Substitutions in a nanobody designed against a DUF2750 domain-containing protein

Target, a DUF2750 domain-containing protein: MMAIHLMADLESDKQRFITRARQSGKVWGLRWKEDGEDKWAYCLSNNTEGDDDLESDISVFVFWSDQAYARRHAVAEWAKYVATSIELDEFIEYWLSNMQEEGVLVGVNFNAELAGIELEPAVLAEALAG

Starting nanobody, numbered sequentially along the chain: AVQLQASGGGFVQPGGSLRLSCAASGFLPFILSMGWFRQAPGKEREFVSAIRLNDGRTYYADSVKGRFTISRDNSKNTVYLQMNSLRAEDTATYYCAATSKVTLRLRNVSYWGQGTQVTVSS

The predicted pose of the binder on its target:
Amino acid sequence: MMAIHLMADLESDKQRFITRARQSGKVWGLRWKEDGEDKWAYCLSNNTEGDDDLESDISVFVFWSDQAYARRHAVAEWAKYVATSIELDEFIEYWLSNMQEEGVLVGVNFNAELAGIELEPAVLAEALAG
Amino acid sequence: AVQLQASGGGFVQPGGSLRLSCAASGFLPFILSMGWFRQAPGKEREFVSAIRLNDGRTYYADSVKGRFTISRDNSKNTVYLQMNSLRAEDTATYYCAATSKVTLRLRNVSYWGQGTQVTVSS
Repeated sequence: MMAIHLMADLESDKQRFITRARQSGKVWGLRWKEDGEDKWAYCLSNNTEGDDDLESDISVFVFWSDQAYARRHAVAEWAKYVATSIELDEFIEYWLSNMQEEGVLVGVNFNAELAGIELEPAVLAEALAG
Repeated sequence: AVQLQASGGGFVQPGGSLRLSCAASGFLPFILSMGWFRQAPGKEREFVSAIRLNDGRTYYADSVKGRFTISRDNSKNTVYLQMNSLRAEDTATYYCAATSKVTLRLRNVSYWGQGTQVTVSS
């Protein structure tokens, strides 16, 4: 029962990301660009099936539909990160395509507990393109 | 796509030192680890060293621990392998590698550089 309710909430968060990103033409990540660093916020995938450590290392790069949503996650280990926009067409054509090639996953509108639906970049690109 | 350009190989006497460089260009935002593998003739490619770009943590194969040091420059787009106390068994082609996974392993390498030859002989 809790798992079913949680999944419905996470599905709603995903749909809100798609809707709002298409409306605004932007998506937002958390970026730290200081001291020679240039990195973007990510989590480890919760989908660790079967075999050992190799699958547990799958990275999920996270994005939000709104600046305020992204900024609320700039806490703890991401405290120095800054909410940073990417134009939607660039996100679809350049970012998601490179992420798919590299074998990473994308997470959208993760909640305060960093729970959310992990997507193949190509799947998200199709949903955003409409 | 990411391009990796490795350099710094050469001939050196046993006990000598070399410094390898690997410059990365292209789509870099999601590259999480970089490092080095090597392959001697007739052998399989093996892990040498890696650095995690988000926190700077370093890893070494047992055979090179204490002799090799991996580091990165201020730009963070270039990784170095300082190889000290070189031995004949270090002779190999050294390959720079990058991954968008957290831990660099042979089977999760996303991009390879061209090899650079290191030859340790008297």

All structures and binding outcomes here are computed predictions, and none has been measured.

Mutant 1. Phe27→Tyr, in the binder's CDR1 loop, is expected to weaken the complex with the target. In the parent sequence, meaning the best design so far, Phe27 lies against the target's helical residues Tyr94, Trp95 and Asn98. Tyrosine adds only a hydroxyl group, yet the mutant cannot be placed reliably on the target. A polar tip may be unwelcome in this largely aromatic patch, and Phe27 stays.

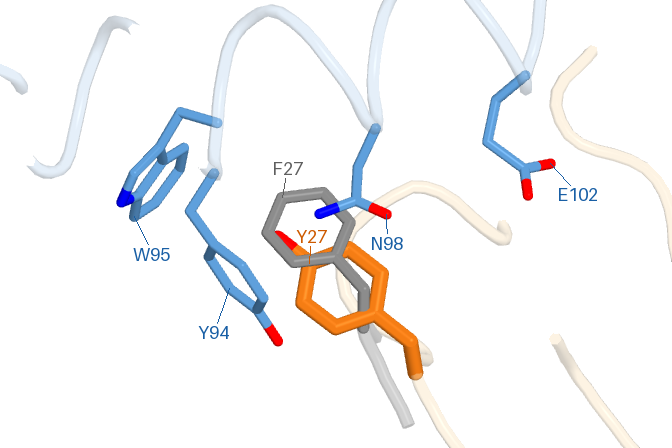
Binder substitution Phe27→Tyr, with the old side chain in gray, the new one in orange, and target residues Tyr94, Trp95, Asn98 and Glu102 in blue. These views use one predicted model apiece and draw its polar contacts as dashes; the description keeps to bonds found in a majority of the models.

Mutant 2. Phe27→Ser is evaluated for its effect on binding, and the prediction is unfavorable. Serine is small and polar, with little surface to offer the target's Tyr94 and Trp95 in place of the phenyl ring. No dependable binding geometry emerges, so the loss of aromatic packing is an inferred cause. The parent sequence is unchanged.

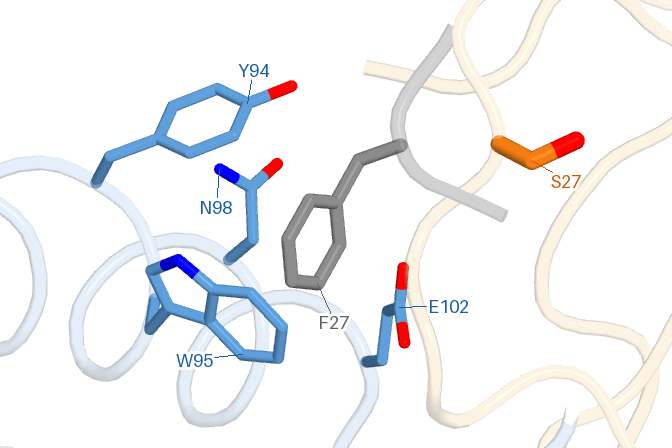
Phe27→Ser, laid onto the pose of the parent sequence, beside target residues Tyr94, Trp95, Asn98 and Glu102.

Mutant 3. Applied to the parent sequence, Ser100→Phe in CDR3 is predicted to disfavor binding. The binder's Ser100 links two parts of the target: its backbone hydrogen-bonds to Ser59 on a strand, and its hydroxyl to the backbone of Glu102 on a helix. Phenylalanine lacks the hydroxyl and needs much more room. Either difference could explain why the mutant's position on the target becomes uncertain, and serine is retained.

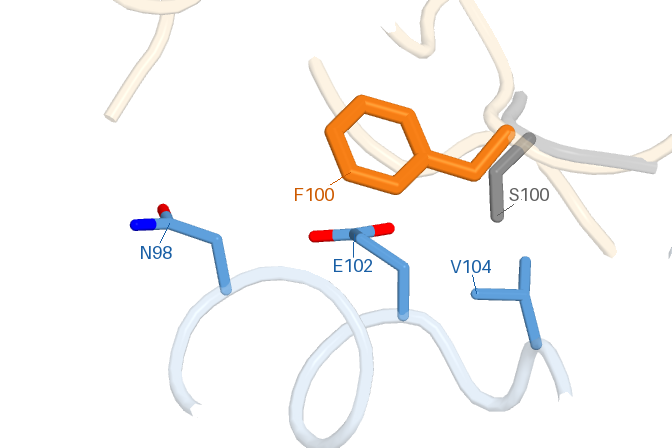
Ser100→Phe with target residues Asn98, Glu102 and Val104.

Mutant 4. With Ser110→Asn, also in CDR3, computed binding comes out far stronger than for the parent sequence. Serine only grazes the target's Glu102, whereas asparagine rests against that residue and hydrogen-bonds to its backbone. The longer amide side chain probably spans a gap that serine cannot. Elsewhere, the binder's Phe30 gains contact with target Asn98, while binder Ser100 gives up its own bond to the Glu102 backbone. This mutant becomes the parent sequence.

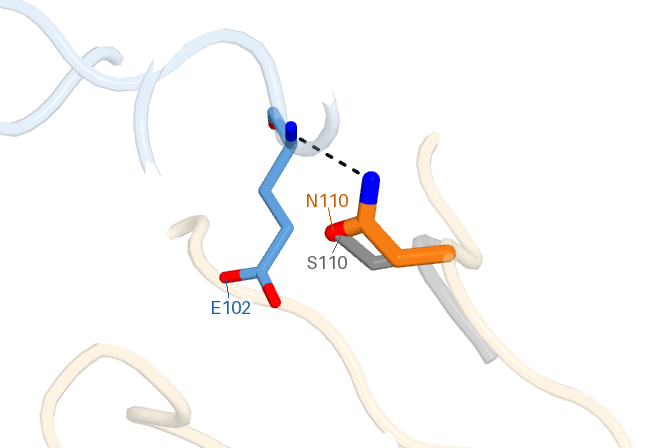
Ser110→Asn next to the target's Glu102.

Mutant 5. In the Ser100→Tyr mutant, predicted recognition of the target is far poorer than in the parent sequence. The binder's Ser100 now hydrogen-bonds to the side chain of target Glu102 and keeps its backbone bond to target Ser59. With tyrosine, no trustworthy arrangement of the complex is found. Having a hydroxyl is evidently not enough, and the results for both aromatic rings suggest that this position has little room to spare. The substitution is dropped.

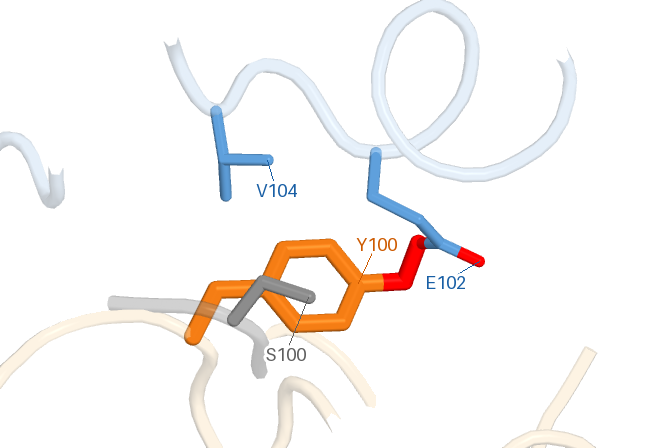
Ser100→Tyr with target residues Glu102 and Val104.

Mutant 6. Put simply, Arg105→Trp in CDR3 is predicted to make this binder stick to the target less tightly. Arginine forms a salt bridge with Asp57, in a loop of the target, while tryptophan makes no lasting contact. A large neutral ring appears to be a poor exchange for a positive charge facing a carboxylate, and Arg105 remains.

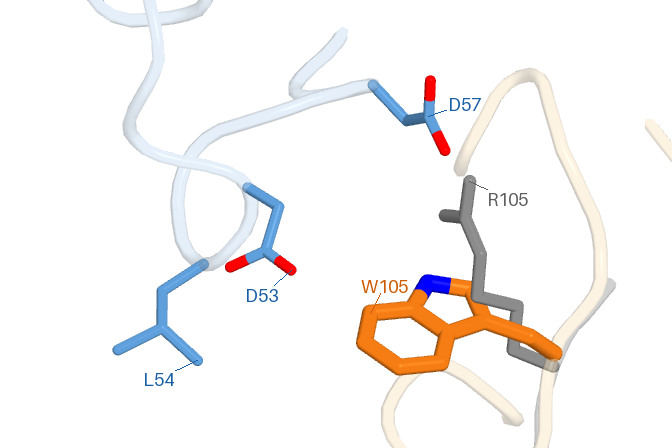
Arg105→Trp with target residues Asp53, Leu54 and Asp57.

Mutant 7. Asn54→Asp, in CDR2, is expected to strengthen the complex. Both residues hydrogen-bond through the backbone to target Lys39 and through the side chain to target Tyr42, but aspartate also nestles against that tyrosine. In CDR3, the binder's Lys101 picks up a bond to the backbone of target Gly103. A carboxylate of nearly the same shape as the amide may accept the tyrosine's hydrogen bond more strongly, and its charge may suit the nearby Lys39. Asp54 joins Asn110 in the parent sequence.

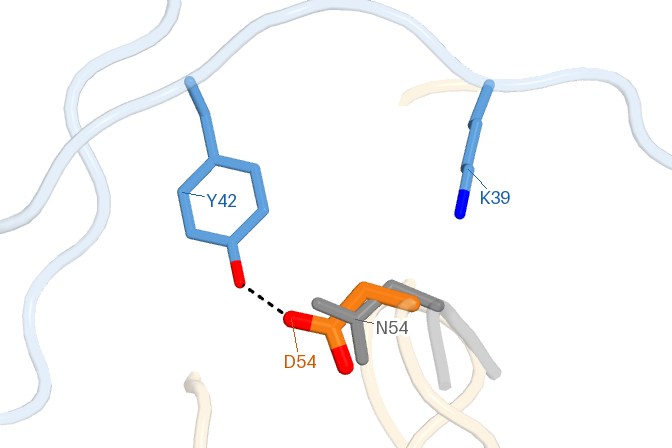
Asn54→Asp beside the target's Lys39 and Tyr42.

Mutant 8. Phe27→Tyr + Asp54→Leu is assessed for its effect on binding, and the prediction is strongly unfavorable. The pair alters the ring that meets the target's Tyr94, Trp95 and Asn98, and removes the group that hydrogen-bonds to its Tyr42. The modelled complex is too uncertain for new contacts to be read. Tyr27 was unfavorable alone in an earlier parent sequence, but the share of each substitution here is unknown. Neither is kept.

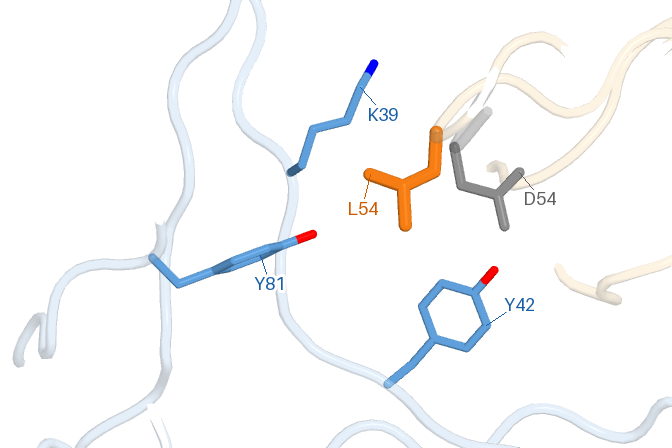
The Asp54→Leu substitution with target residues Lys39, Tyr42 and Tyr81.

Mutant 9. Introduced into the parent sequence, Asp54→Ile disfavors modelled binding. Isoleucine preserves the backbone bond to target Lys39 and leans on that residue, but loses both the hydrogen bond and the packing with target Tyr42. A new contact between the binder's framework residue Asn74 and target Glu37 does not make up the difference. Position 54 seems to need a polar partner for the tyrosine more than extra hydrocarbon surface, and aspartate stays.

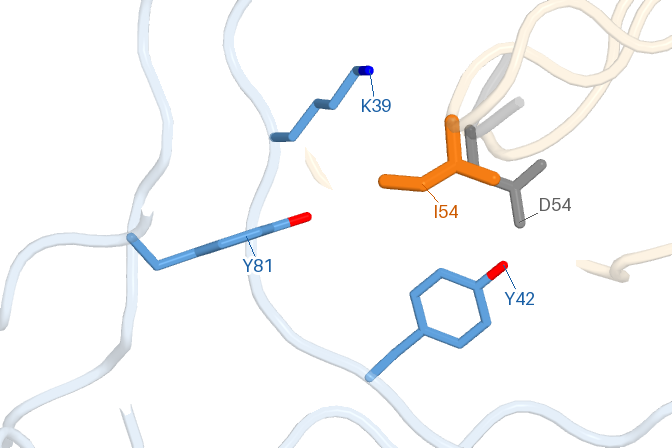
Asp54→Ile with the target's Lys39, Tyr42 and Tyr81.

Mutant 10. With Leu53→Arg + Lys101→Arg, predicted binding comes out stronger than for the parent sequence. In CDR2, Leu53 hardly reaches target Glu37, whereas Arg53 hydrogen-bonds to the backbone of target Asp38. In CDR3, Arg101 keeps the lysine's contact with target Ile58 and adds one with Asp57, but lacks its bonds to the backbone of target Glu102 and Gly103. The salt bridge from the binder's framework Arg72 to target Glu37 also disappears. Both new arginines lie beside acidic target residues, which may explain the net gain, although neither can be credited separately. Both are carried forward.

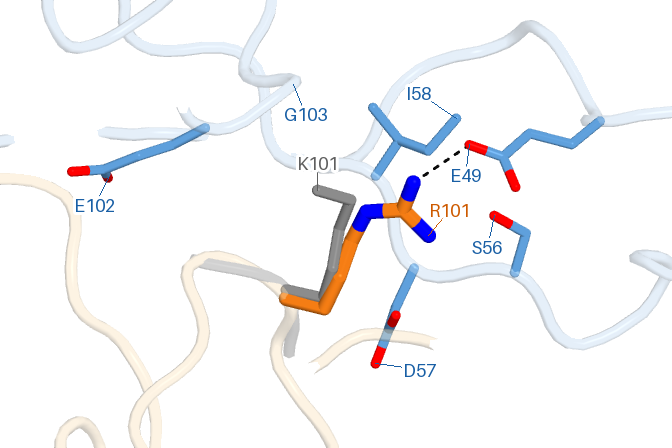
The Lys101→Arg substitution among target residues including Asp57, Ile58, Glu102 and Gly103.

Mutant 11. In the Val102→Tyr mutant, computed recognition of the target is about equal to that of the parent sequence. The binder's Val102, in CDR3, touches target Tyr42. Tyrosine keeps that contact, extends to target Leu44 and Asp57, and forms a backbone-to-backbone hydrogen bond with the latter. The contacts do not explain why this broader footprint brings no gain. The parent sequence keeps valine.

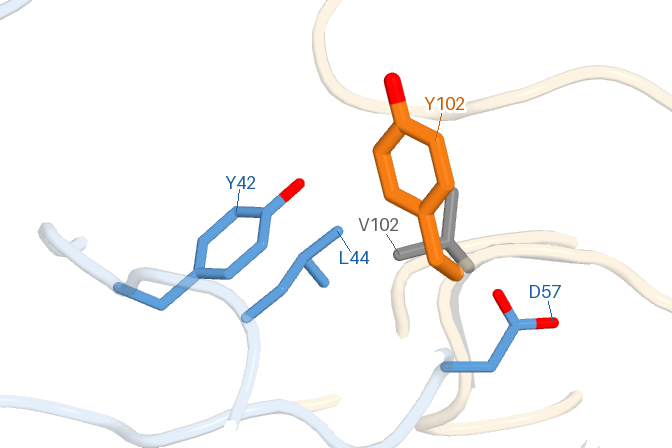
Val102→Tyr with target residues Tyr42, Leu44 and Asp57.

Mutant 12. In plain terms, Phe27→His is expected to loosen the binder's hold on the target. Histidine still lies against target Trp95 and Asn98, and even hydrogen-bonds to Asn98, but the phenylalanine's contact with target Tyr94 is lost. Tyrosine, serine and histidine are all more polar than phenylalanine and all fare worse, which suggests that nonpolar ring surface matters more here than an added hydrogen bond. Phe27 is again retained.

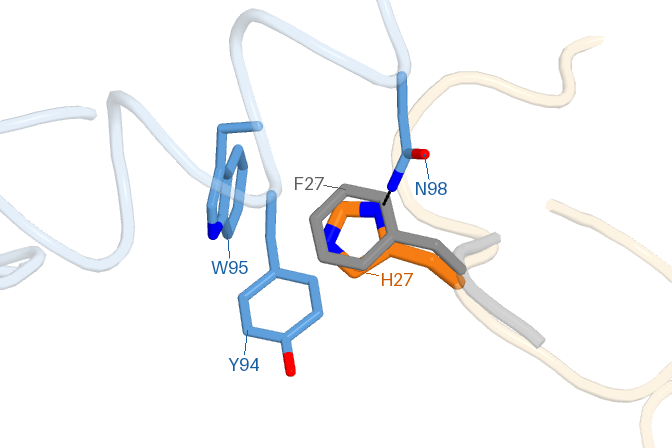
Phe27→His beside the target's Tyr94, Trp95 and Asn98.

Mutant 13. Phe30→Tyr, in CDR1, is expected to weaken the complex greatly. The binder's Phe30 sits between Phe61 on a target strand and Trp95, Asn98 and Met99 on a target helix. Tyrosine occupies the same site but trades contact with Asn98 for target Glu102. The hydrogen bond from binder Ser100 shifts from the side chain of Glu102 to its backbone, and binder Arg72 regains its salt bridge with target Glu37. These modest changes do not account for so large a loss, though fitting an extra polar atom into a snug hydrophobic pocket plausibly could. The substitution is set aside.

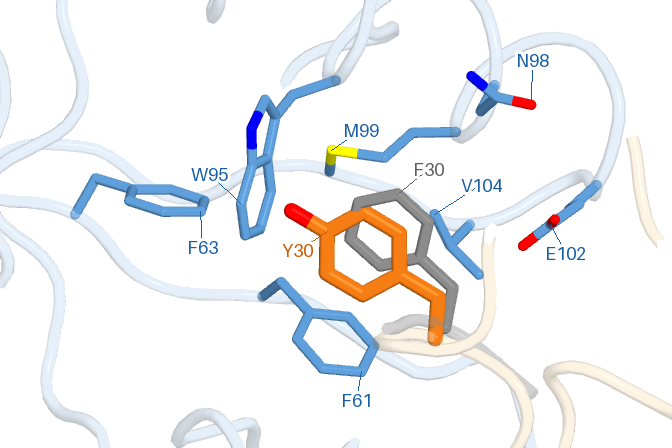
Phe30→Tyr among target residues including Phe61, Trp95, Asn98, Met99 and Glu102.

Mutant 14. Ser100→Asp + Arg101→Gly is evaluated against the parent sequence, and the predicted effect on binding is very unfavorable. The original CDR3 pair hydrogen-bonds to the target's Ser59 and Glu102 and lies along its Asp57 and Ile58, whereas the mutant has no well-defined placement. Aspartate could be repelled by Glu102, while glycine removes a positive side chain and may loosen the loop. These effects cannot be separated, and neither substitution is adopted.

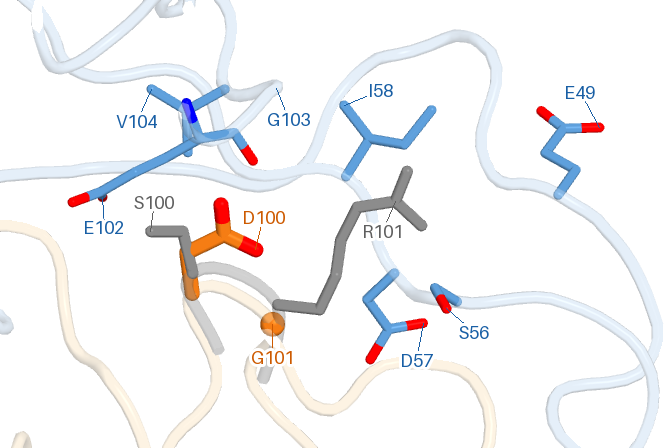
Ser100→Asp + Arg101→Gly with target residues including Asp57, Ile58, Glu102 and Gly103.

Mutant 15. Applied to the parent sequence, Phe30→Trp + Tyr111→Lys is predicted to disfavor binding heavily. Tryptophan keeps the phenylalanine's partners and also reaches target Glu102. In CDR3, Tyr111 rests on Glu102 and hydrogen-bonds to it, whereas lysine scarcely meets it despite the complementary charge. Elsewhere, binder Pro29 gains contact with target Trp40, but binder Ala1 loses its backbone bond to target Asn98, binder Val102 leaves target Tyr42, and the bond from binder Ser100 again moves to the Glu102 backbone. The larger ring may displace the binder, though losing Tyr111 could matter as much. The parent sequence stands.

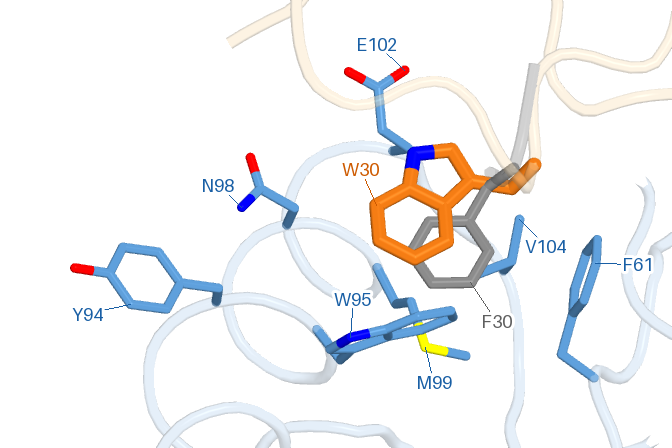
The Phe30→Trp substitution among target residues including Phe61, Trp95, Asn98, Met99 and Glu102.

The best design of the series is mutant 10, which carries Leu53→Arg + Asn54→Asp + Lys101→Arg + Ser110→Asn. It is predicted to bind far better than the starting nanobody, and its interface is modelled with confidence.

Final sequence: AVQLQASGGGFVQPGGSLRLSCAASGFLPFILSMGWFRQAPGKEREFVSAIRRDDGRTYYADSVKGRFTISRDNSKNTVYLQMNSLRAEDTATYYCAATSRVTLRLRNVNYWGQGTQVTVSS

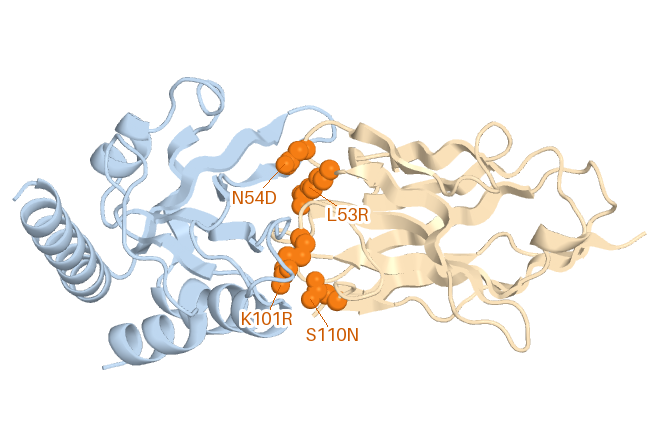
The whole final complex, with the target in pale blue, the binder in pale orange, and the side chains that differ from the start as orange spheres.

Against this target, the predictions favor a hydrophobic anchor in CDR1 supported by well-placed polar groups in the other loops. The anchor is phenylalanine at binder positions 27 and 30, the first covering the target's Tyr94, Trp95 and Asn98, and the second fitting among its Phe61, Trp95 and Met99. Around target Glu102, they favor hydrogen-bonding CDR3 side chains: a small serine at 100, the retained tyrosine at 111 and especially asparagine at 110, which gives the largest predicted gain.

In CDR2, aspartate at 54 is the preferred partner for the target's Lys39 and Tyr42. Near the target's acidic Asp38 and Asp57, the predictions favor arginines at binder positions 53, 101 and 105, with the first two tested only as a pair. Binder position 102 accepts valine or tyrosine about equally.

The predictions argue against more polar residues at binder position 27, tyrosine at 30, aromatic bulk at 100, isoleucine at 54 and tryptophan at 105. Trp30, Leu54, Asp100, Gly101 and Lys111 are also doubtful choices for the binder, although each appears only in a double mutant.